The target is the (S)-ureidoglycine aminohydrolase cupin domain-containing protein.

Target sequence: MSDRLIRFDKAAMEPETGAPDKAKVRSGRPTQKTWNFEDDGNGLFAGIWESSAGEWDVEYTEWEFFHILEGVSVLTEEGGEPVKLTAGDSFVIRPGFKGRWRVVEPTKKHYVVKV

Starting minibinder sequence: NLNLSGEERARLRAVELLYKYAQENGLPYSFEEIEEAYIKGDLKKIPKIINQLPPKQAKESYRALFKYLQYLSQ

A model of the two together, with the target as the first chain:
Amino acid sequence: MSDRLIRFDKAAMEPETGAPDKAKVRSGRPTQKTWNFEDDGNGLFAGIWESSAGEWDVEYTEWEFFHILEGVSVLTEEGGEPVKLTAGDSFVIRPGFKGRWRVVEPTKKHYVVKV
Amino acid sequence: NLNLSGEERARLRAVELLYKYAQENGLPYSFEEIEEAYIKGDLKKIPKIINQLPPKQAKESYRALFKYLQYLSQ
């Protein structure tokens, strides 16, 4: 496989682990794993993200496309209606989104981020 | 070294790195200017500064910025 074609193979990479800051957590003890497979050196990132159940506040300054691979989540913008996220769903989040992410069943997504 | 959140630590790391590289390359940005841009989430100004760096330093700066933004969005 050439440097121009990149497989998202979790087994070939150790994930970065993390969690939302405690002050942002509304419920549960969500923890995340991120495998970042694309990094063009110019602010384009792509990979796999997984989170255990919980709910926390989010604020997007960057653009993100994501596609849900597994699980059940609910994403709610401030002032907006809750949006259910399940396997097969795709979305774009534009800069300025402020709200909360609730992981009901452990959720996995492919993402593309441009900063 | 006080009770910095993960977000605050990631922001400080990104600001310190960019300031260091800006100084090494003779770019006229103060620490405070860079920090203000990060606090405001100014994704026009920050990339304009980063893109003046040599490729390796730019890549590292974008990675640090990404880690900071992940604390805000994840």
């Amino acid at each position: 496989m050439s440097d121009r074609l990149i497989r998202f193979d979790k087994a070939a990479m150790e994930p970065e682990t993390g969690a939302p800051d405690k002050a942002k957590v509304r419920s549960g003890r969500p923890t995340q794993k991120t495998w970042n497979f694309e990094d063009d050196g110019n602010g384009l990132f792509a990979g796999i993200w997984e989170s255990s159940a919980g709910e926390w506040d989010v604020e997007y300054t960057e653009w993100e496309f994501f596609h849900i691979l597994e699980g059940v989540s609910v994403l709610t913008e401030e002032g907006g209606e809750p949006v259910k996220l399940t396997a097969g769903d795709s979305f774009v989040i534009r800069p300025g989104f402020k709200g909360r992410w609730r992981v009901v069943e452990p959720t996995k997504k492919h993402y593309v981020v441009k900063v | 070294n006080l009770n910095l959140s993960g977000e605050e630590r990631a922001r400080l790391r990104a600001v310190e790195l960019l300031y260091k590289y800006a100084q090494e390359n003779g770019l006229p940005y103060s620490f405070e200017e860079i920090e203000e841009a990060y606090i405001k989430g100014d994704l026009k100004k920050i990339p304009k500064i980063i893109n003046q760096l040599p490729p390796k330093q730019a890549k590292e700066s974008y990675r640090a910025l990404f880690k900071y933004l992940q604390y805000l969005s994840q």

All structures and binding outcomes here are computed predictions, and none has been tested by experiment.

## Trial 1: L69Y, S73V

Once L69Y and S73V are introduced, the predicted interaction stays about the same. In the binder's fourth helix, Tyr69 covers the same patch as leucine: target Thr61, Glu62 and Val115. Val73 still rests against target Tyr60 but lacks serine's hydroxyl and loses the hydrogen bond to Glu62. The starting design remains the running best.

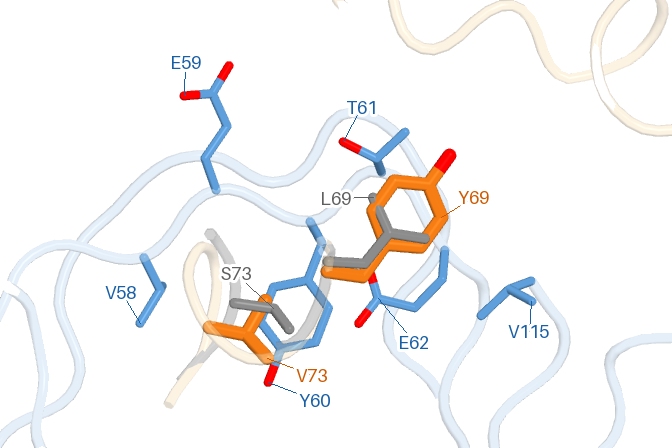
S73V and L69Y near target Tyr60, Thr61, Glu62 and Val115, with old side chains gray, new ones orange and target residues blue. These views use one predicted model apiece and draw its polar contacts as dashes; the text follows the consensus of the predictions, so the two can differ.

## Trial 2: Q52A

The Q52A variant is predicted to bind far worse and is set aside. Gln52, in the binder's third helix, has no lasting contact with the target, yet without it the binder cannot be placed reliably. The contacts do not explain this; the glutamine may support the binder's own structure.

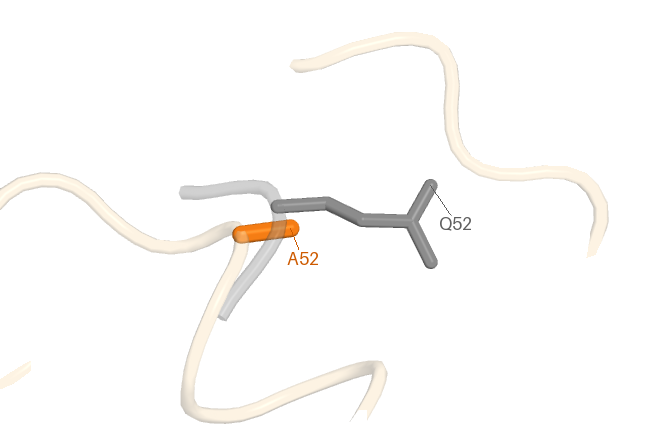
Q52A laid onto the earlier design's pose, with no target residue close enough to draw.

## Trial 3: G6P

G6P probably leaves the modeled binder holding on about as tightly, and is not kept. In the binder's first helix, Gly6 makes a backbone hydrogen bond to target Asp21. Proline has no backbone NH to donate and only grazes Asp21, so that bond appears dispensable.

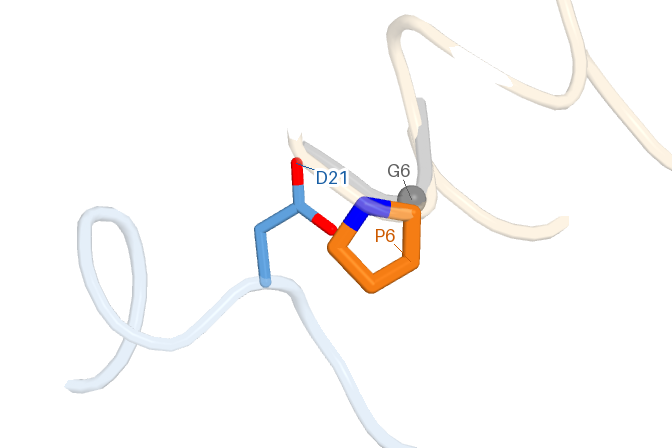
G6P beside target Asp21.

## Trial 4: L43N, Y62N, L65E

Under L43N, Y62N and L65E, predicted binding is far worse. Binder Leu43, in the third helix, and Tyr62 and Leu65, in the fourth, all meet target Val115. Of their replacements only Glu65 still does, setting a charge against a nonpolar side chain. Asn43 hardly reaches the target, while Asn62 bonds to the backbone of target Gly41. Losing the hydrophobic cover is a likely cause, though no single mutation can be blamed. All are discarded.

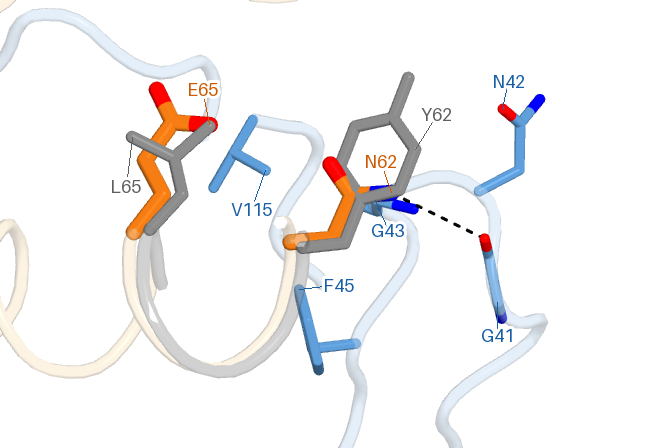
Y62N and L65E near target Gly41, Asn42, Gly43, Phe45 and Val115.

## Trial 5: E7R, L43A, K67R

When you put E7R, L43A and K67R into the binder, predicted affinity falls. Binder Glu7 pairs with target Lys24 while sitting near the like-charged Asp21. Arginine reverses this, pairing with Asp21 but facing Lys24. Binder Arg67 preserves the salt bridge to target Glu16, whereas Ala43 is too short to retain leucine's contacts with target Glu62 and Val115. The charge reversal or the lost packing could be responsible, and the running best stands.

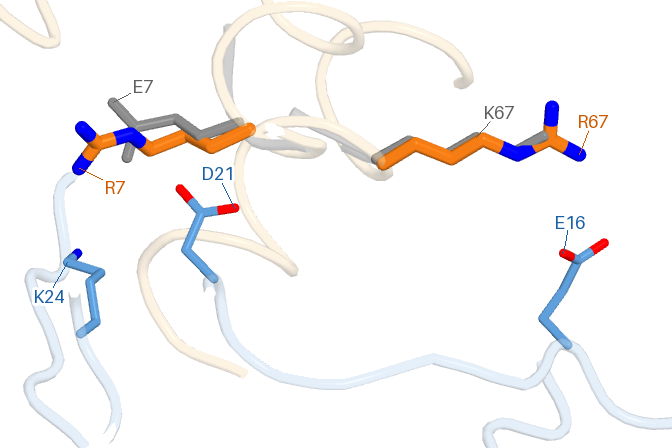
E7R and K67R with target Glu16, Asp21 and Lys24.

## Trial 6: A58S

Once A58S is introduced, the predicted interaction weakens sharply, so alanine stays. Ala58, in the binder's fourth helix, only brushes target Gly41, and the serine variant yields no trustworthy bound arrangement. Serine favors helices less than alanine does, which may matter, but the contacts offer no explanation.

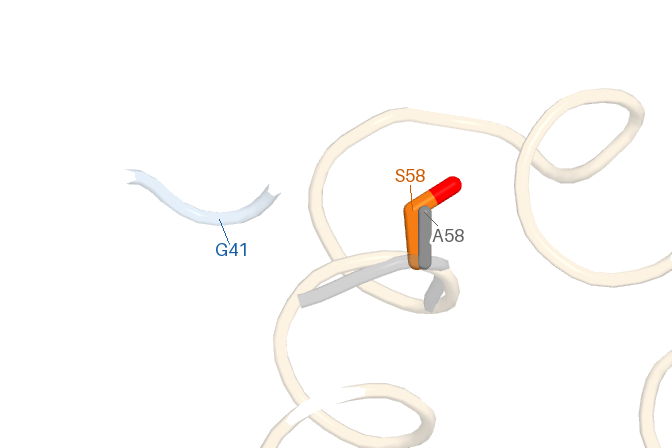
A58S laid onto the earlier design's pose near target Gly41.

## Trial 7: E7D, L69N, Q74W

The variant with E7D, L69N and Q74W is expected to bind worse and is dropped. The shorter binder Asp7 loses the salt bridge to target Lys24 while staying near Asp21, and Asn69 gives up target Thr61 and Val115. At the binder's tip, Trp74 trades glutamine's hydrogen bond to target Trp49 for one to Glu64, and extends its packing to Tyr111 and Val113. Whatever the larger ring contributes, it apparently cannot offset the losses.

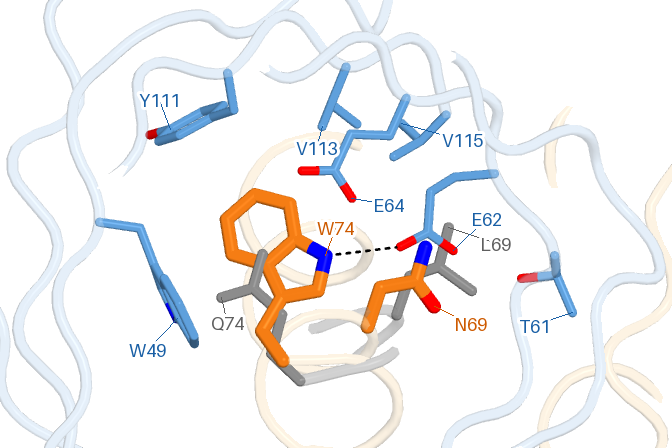
Q74W and L69N among target Trp49, Glu62, Glu64, Tyr111, Val113 and Val115.

## Trial 8: G6Q, A58L, L72I

Together, G6Q, A58L and L72I probably leave the modeled binder holding on far less tightly, and none is kept. Binder Gly6 and Leu72 use their backbones to bond to target Asp21 and Glu59, respectively, and Ala58 skims Gly41. The variant has no dependable pose, so we cannot tell which contact or mutation matters.

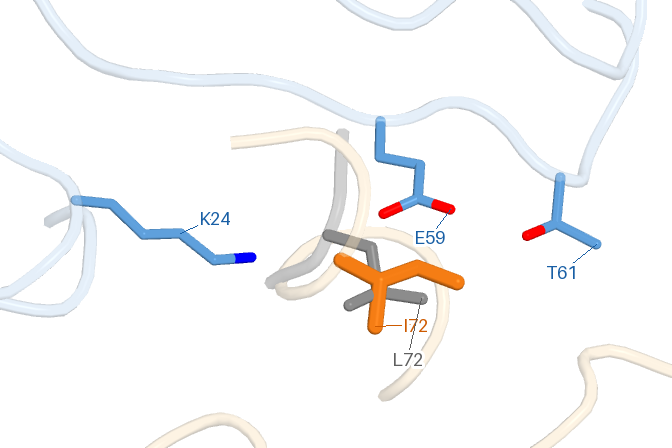
L72I laid onto the earlier design's pose near target Lys24, Glu59 and Thr61.

## Trial 9: K59S, L72Y

Under K59S and L72Y, computed binding is worse. Binder Lys59, in the fourth helix, lies against target Gly41, but serine scarcely reaches it or the nearby Asp39. Binder Tyr72 keeps the backbone bond to target Glu59 and adds packing there, while Gln74 no longer stacks against target Trp49. Removing a positive charge beside an acidic loop is a plausible cost, though it is not isolated. The running best is unchanged.

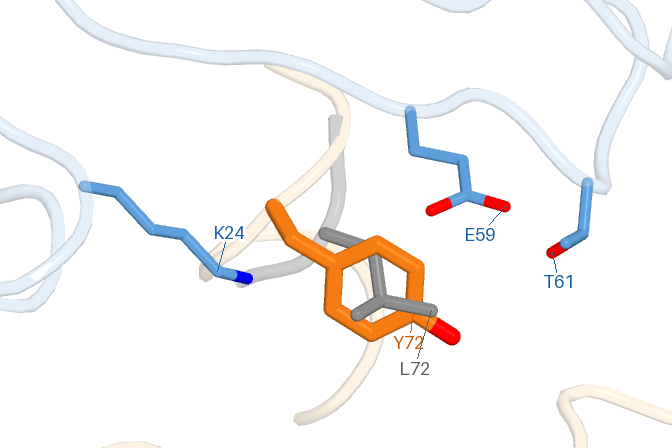
L72Y near target Lys24, Glu59 and Thr61.

## Trial 10: R63Y, L69F, S73Y

When you put in R63Y, L69F and S73Y, predicted affinity falls, and the variant is rejected. Binder Phe69 retains leucine's partners, and Tyr73 still hydrogen-bonds to target Glu62, although the backbone bonds to Glu59 and Tyr60 disappear. Binder Tyr63 exchanges arginine's salt bridge with target Asp39 for a hydrogen bond to Glu16 and contact with Phe45. As in trial 9, a positive charge leaves the Asp39 loop, which is suggestive but not conclusive.

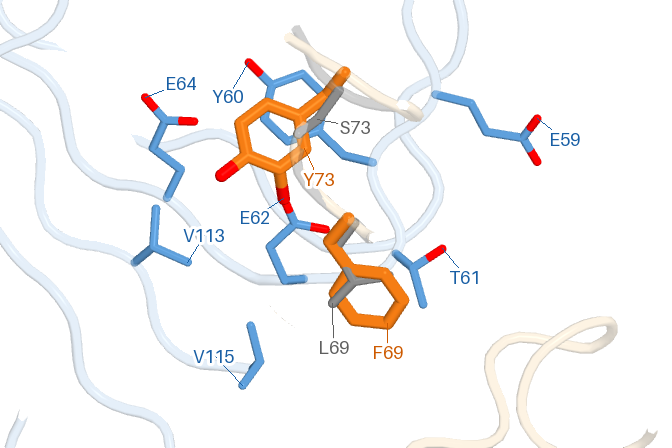
S73Y and L69F near target Tyr60, Thr61, Glu62 and Val115.

## Trial 11: Y62L, L72M

Once Y62L and L72M are introduced, the predicted interaction persists about unaltered, and neither is adopted. Binder Leu62 keeps target Asn42 and Gly43 but loses tyrosine's reach to Gly41 and Val115. Binder Met72 preserves the backbone bond to target Glu59. An aromatic ring thus seems optional at binder position 62.

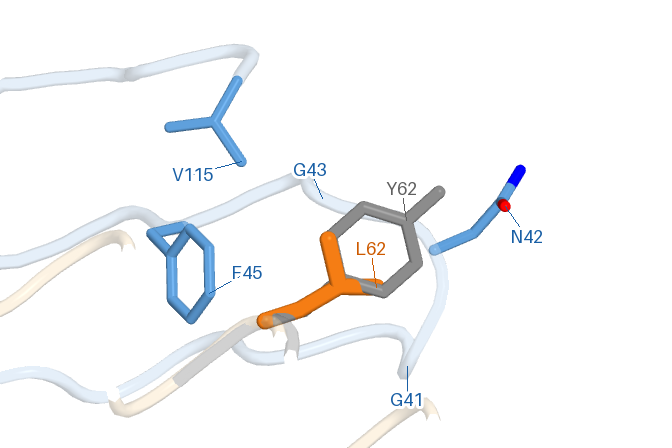
Y62L near target Gly41, Asn42, Gly43, Phe45 and Val115.

## Trial 12: A58K

The A58K variant is predicted to bind better and becomes the running best. Where alanine only skims target Gly41, the long lysine reaches Asn42 and forms a hydrogen bond. It also brings positive charge toward the loop carrying target Asp39 and Asp40, which may help. Binder Ser73 loses its backbone bond to target Glu59, so that bond looks nonessential.

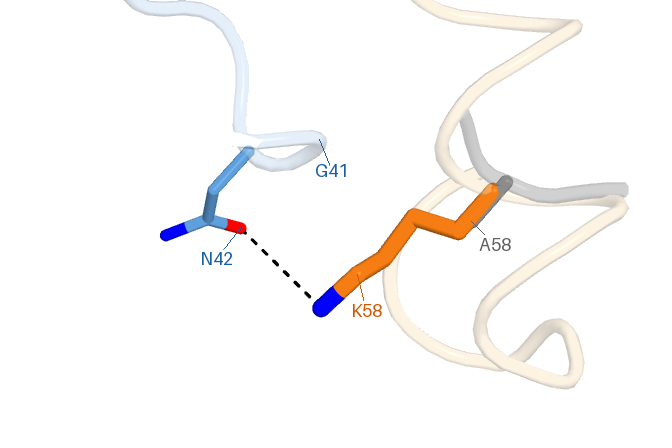
A58K beside target Gly41 and Asn42.

## Trial 13: P47N, K59R

P47N and K59R probably leave the modeled binder holding on more tightly, and both join A58K in the running best. Binder Lys59 merely rests against target Asp39 and Gly41. Arginine, with its broad, hydrogen-donating head, keeps Gly41 and engages Asp39 through a salt bridge and a bond to its backbone. Binder Asn47 just grazes target Val115, where proline had no lasting contact. Arginine offers the more visible explanation, but removing proline from the third helix could also contribute.

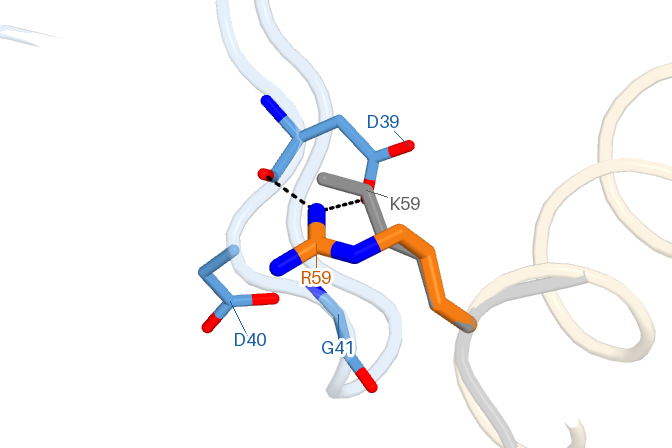
K59R beside target Asp39, Asp40 and Gly41.

## Trial 14: S5T

Under S5T, predicted binding is essentially unaffected, so serine stays. Ser5, in the loop before the binder's first helix, hydrogen-bonds to target Asp21. Threonine touches the same residue without the bond, suggesting that this bond contributes little or that packing replaces it.

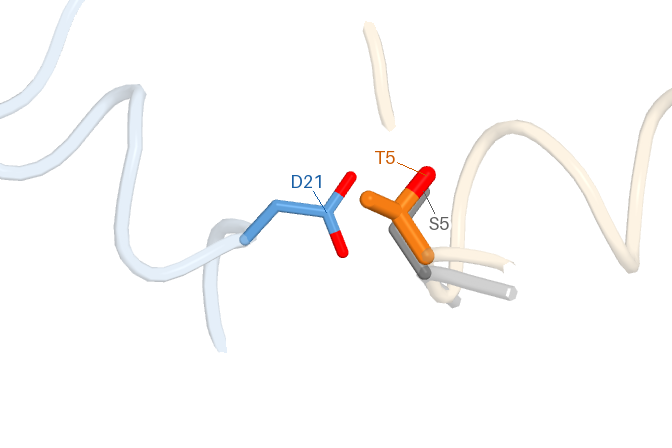
S5T beside target Asp21.

## Trial 15: L2N, G6P, N51Q

When you put L2N, G6P and N51Q into the binder, predicted affinity rises, giving a new running best. Binder position 2 stays clear of the target, and Pro6 again gives up the backbone bond to target Asp21. In the third helix, Gln51 is longer than asparagine and turns a glancing contact with target Asn42 into a hydrogen bond, while binder Lys58 loses its own. Elsewhere, binder Leu43 gains contact with target Glu62, and Gln74 bonds to Glu64. G6P alone was neutral on the starting design, which points toward the other mutations without separating them.

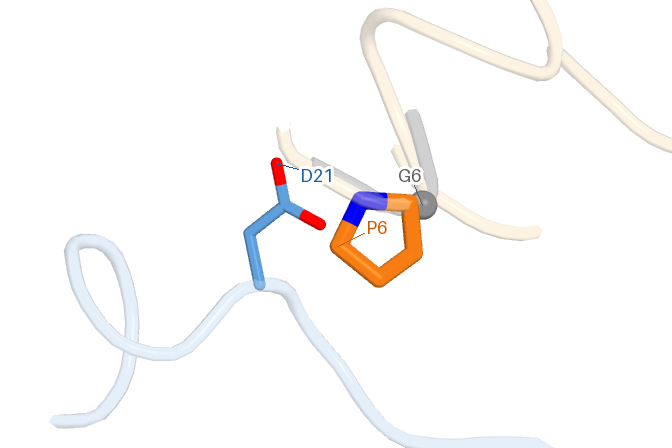
G6P next to target Asp21.

## Trial 16: S5H, K58Y

Once S5H and K58Y are introduced, the predicted interaction weakens greatly, and both are discarded. Binder His5 touches target Asp21 without serine's hydrogen bond. Binder Tyr58 presses against target Gly41, which lysine only brushed, and Tyr62 loses contact with target Phe45. Since S5T shed the same bond harmlessly, suspicion falls on replacing lysine's charge with a bulky ring, although histidine may share the blame.

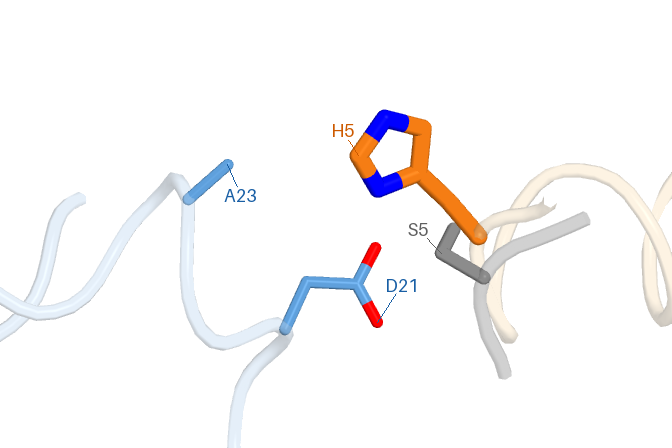
S5H near target Asp21 and Ala23.

## Trial 17: P6K, E7N

The variant with P6K and E7N is expected to bind worse, so the running best stands. Binder Lys6 restores the backbone bond to target Asp21. Binder Asn7 replaces repulsion from Asp21 with a hydrogen bond, but forfeits the salt bridge to target Lys24. Every replacement of Glu7 loses that bridge and accompanies a predicted decline, suggesting that it matters, though other mutations are always present.

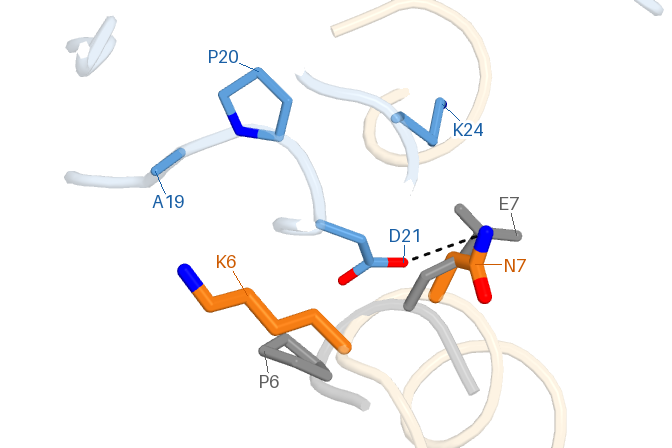
E7N and P6K near target Ala19, Pro20, Asp21 and Lys24.

## Trial 18: K58R

K58R probably leaves the modeled binder holding on about as tightly, and lysine is retained. Both side chains only brush target Gly41 and Asn42. Their equivalence fits the idea that binder position 58 benefits from a flexible positive charge more than from one particular bond.

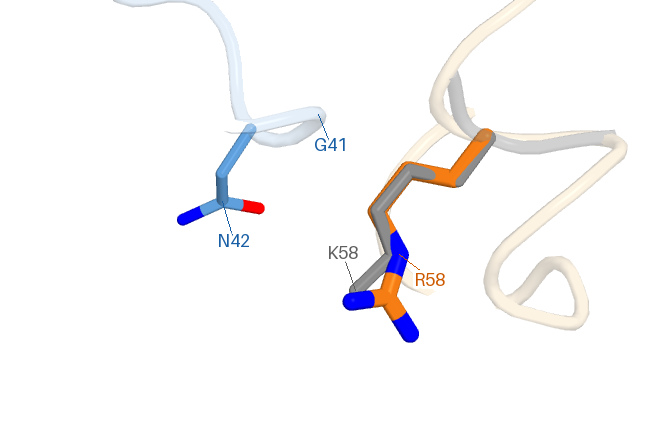
K58R beside target Gly41 and Asn42.

## What the target wants

The best design overall comes from trial 15 and carries L2N, G6P, P47N, N51Q, A58K and K59R. It is predicted to bind far better than the starting design, with a confidently modeled interface.

Final sequence: NNNLSPEERARLRAVELLYKYAQENGLPYSFEEIEEAYIKGDLKKINKIIQQLPPKQKRESYRALFKYLQYLSQ

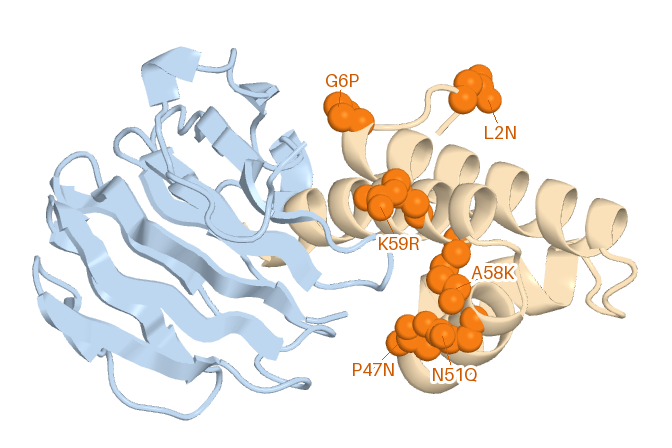
The final complex, with the target pale blue, the binder pale orange and side chains that differ from the start as orange spheres.

The predictions favor a hydrophobic center. Binder Leu43, Tyr62, Leu65 and Leu69 surround target Val115, while Phe66, never mutated here, covers target Phe45, Tyr111 and Val113. Leucine at binder position 62 and tyrosine at 69 appear tolerated.

Around this center, they favor complementary charges: binder Arg59 and Arg63 against target Asp39, lysine or arginine at binder position 58, binder Lys67 against target Glu16, and binder Glu7 against target Lys24. Polar contacts complete the interface, with binder Gln51 reaching target Asn42 and Gln74 settling by target Trp49, Trp56 and Glu64. The individual hydrogen bonds from binder positions 5, 6 and 73 seem more negotiable.

The predictions argue against small or polar replacements in the hydrophobic center, removing positive charge near target Asp39, and giving up binder Glu7, although these lessons come from combined mutations. Serine at binder position 58 and alanine at 52 are each strongly disfavored on their own, a reminder that residues with little or no target contact can still matter.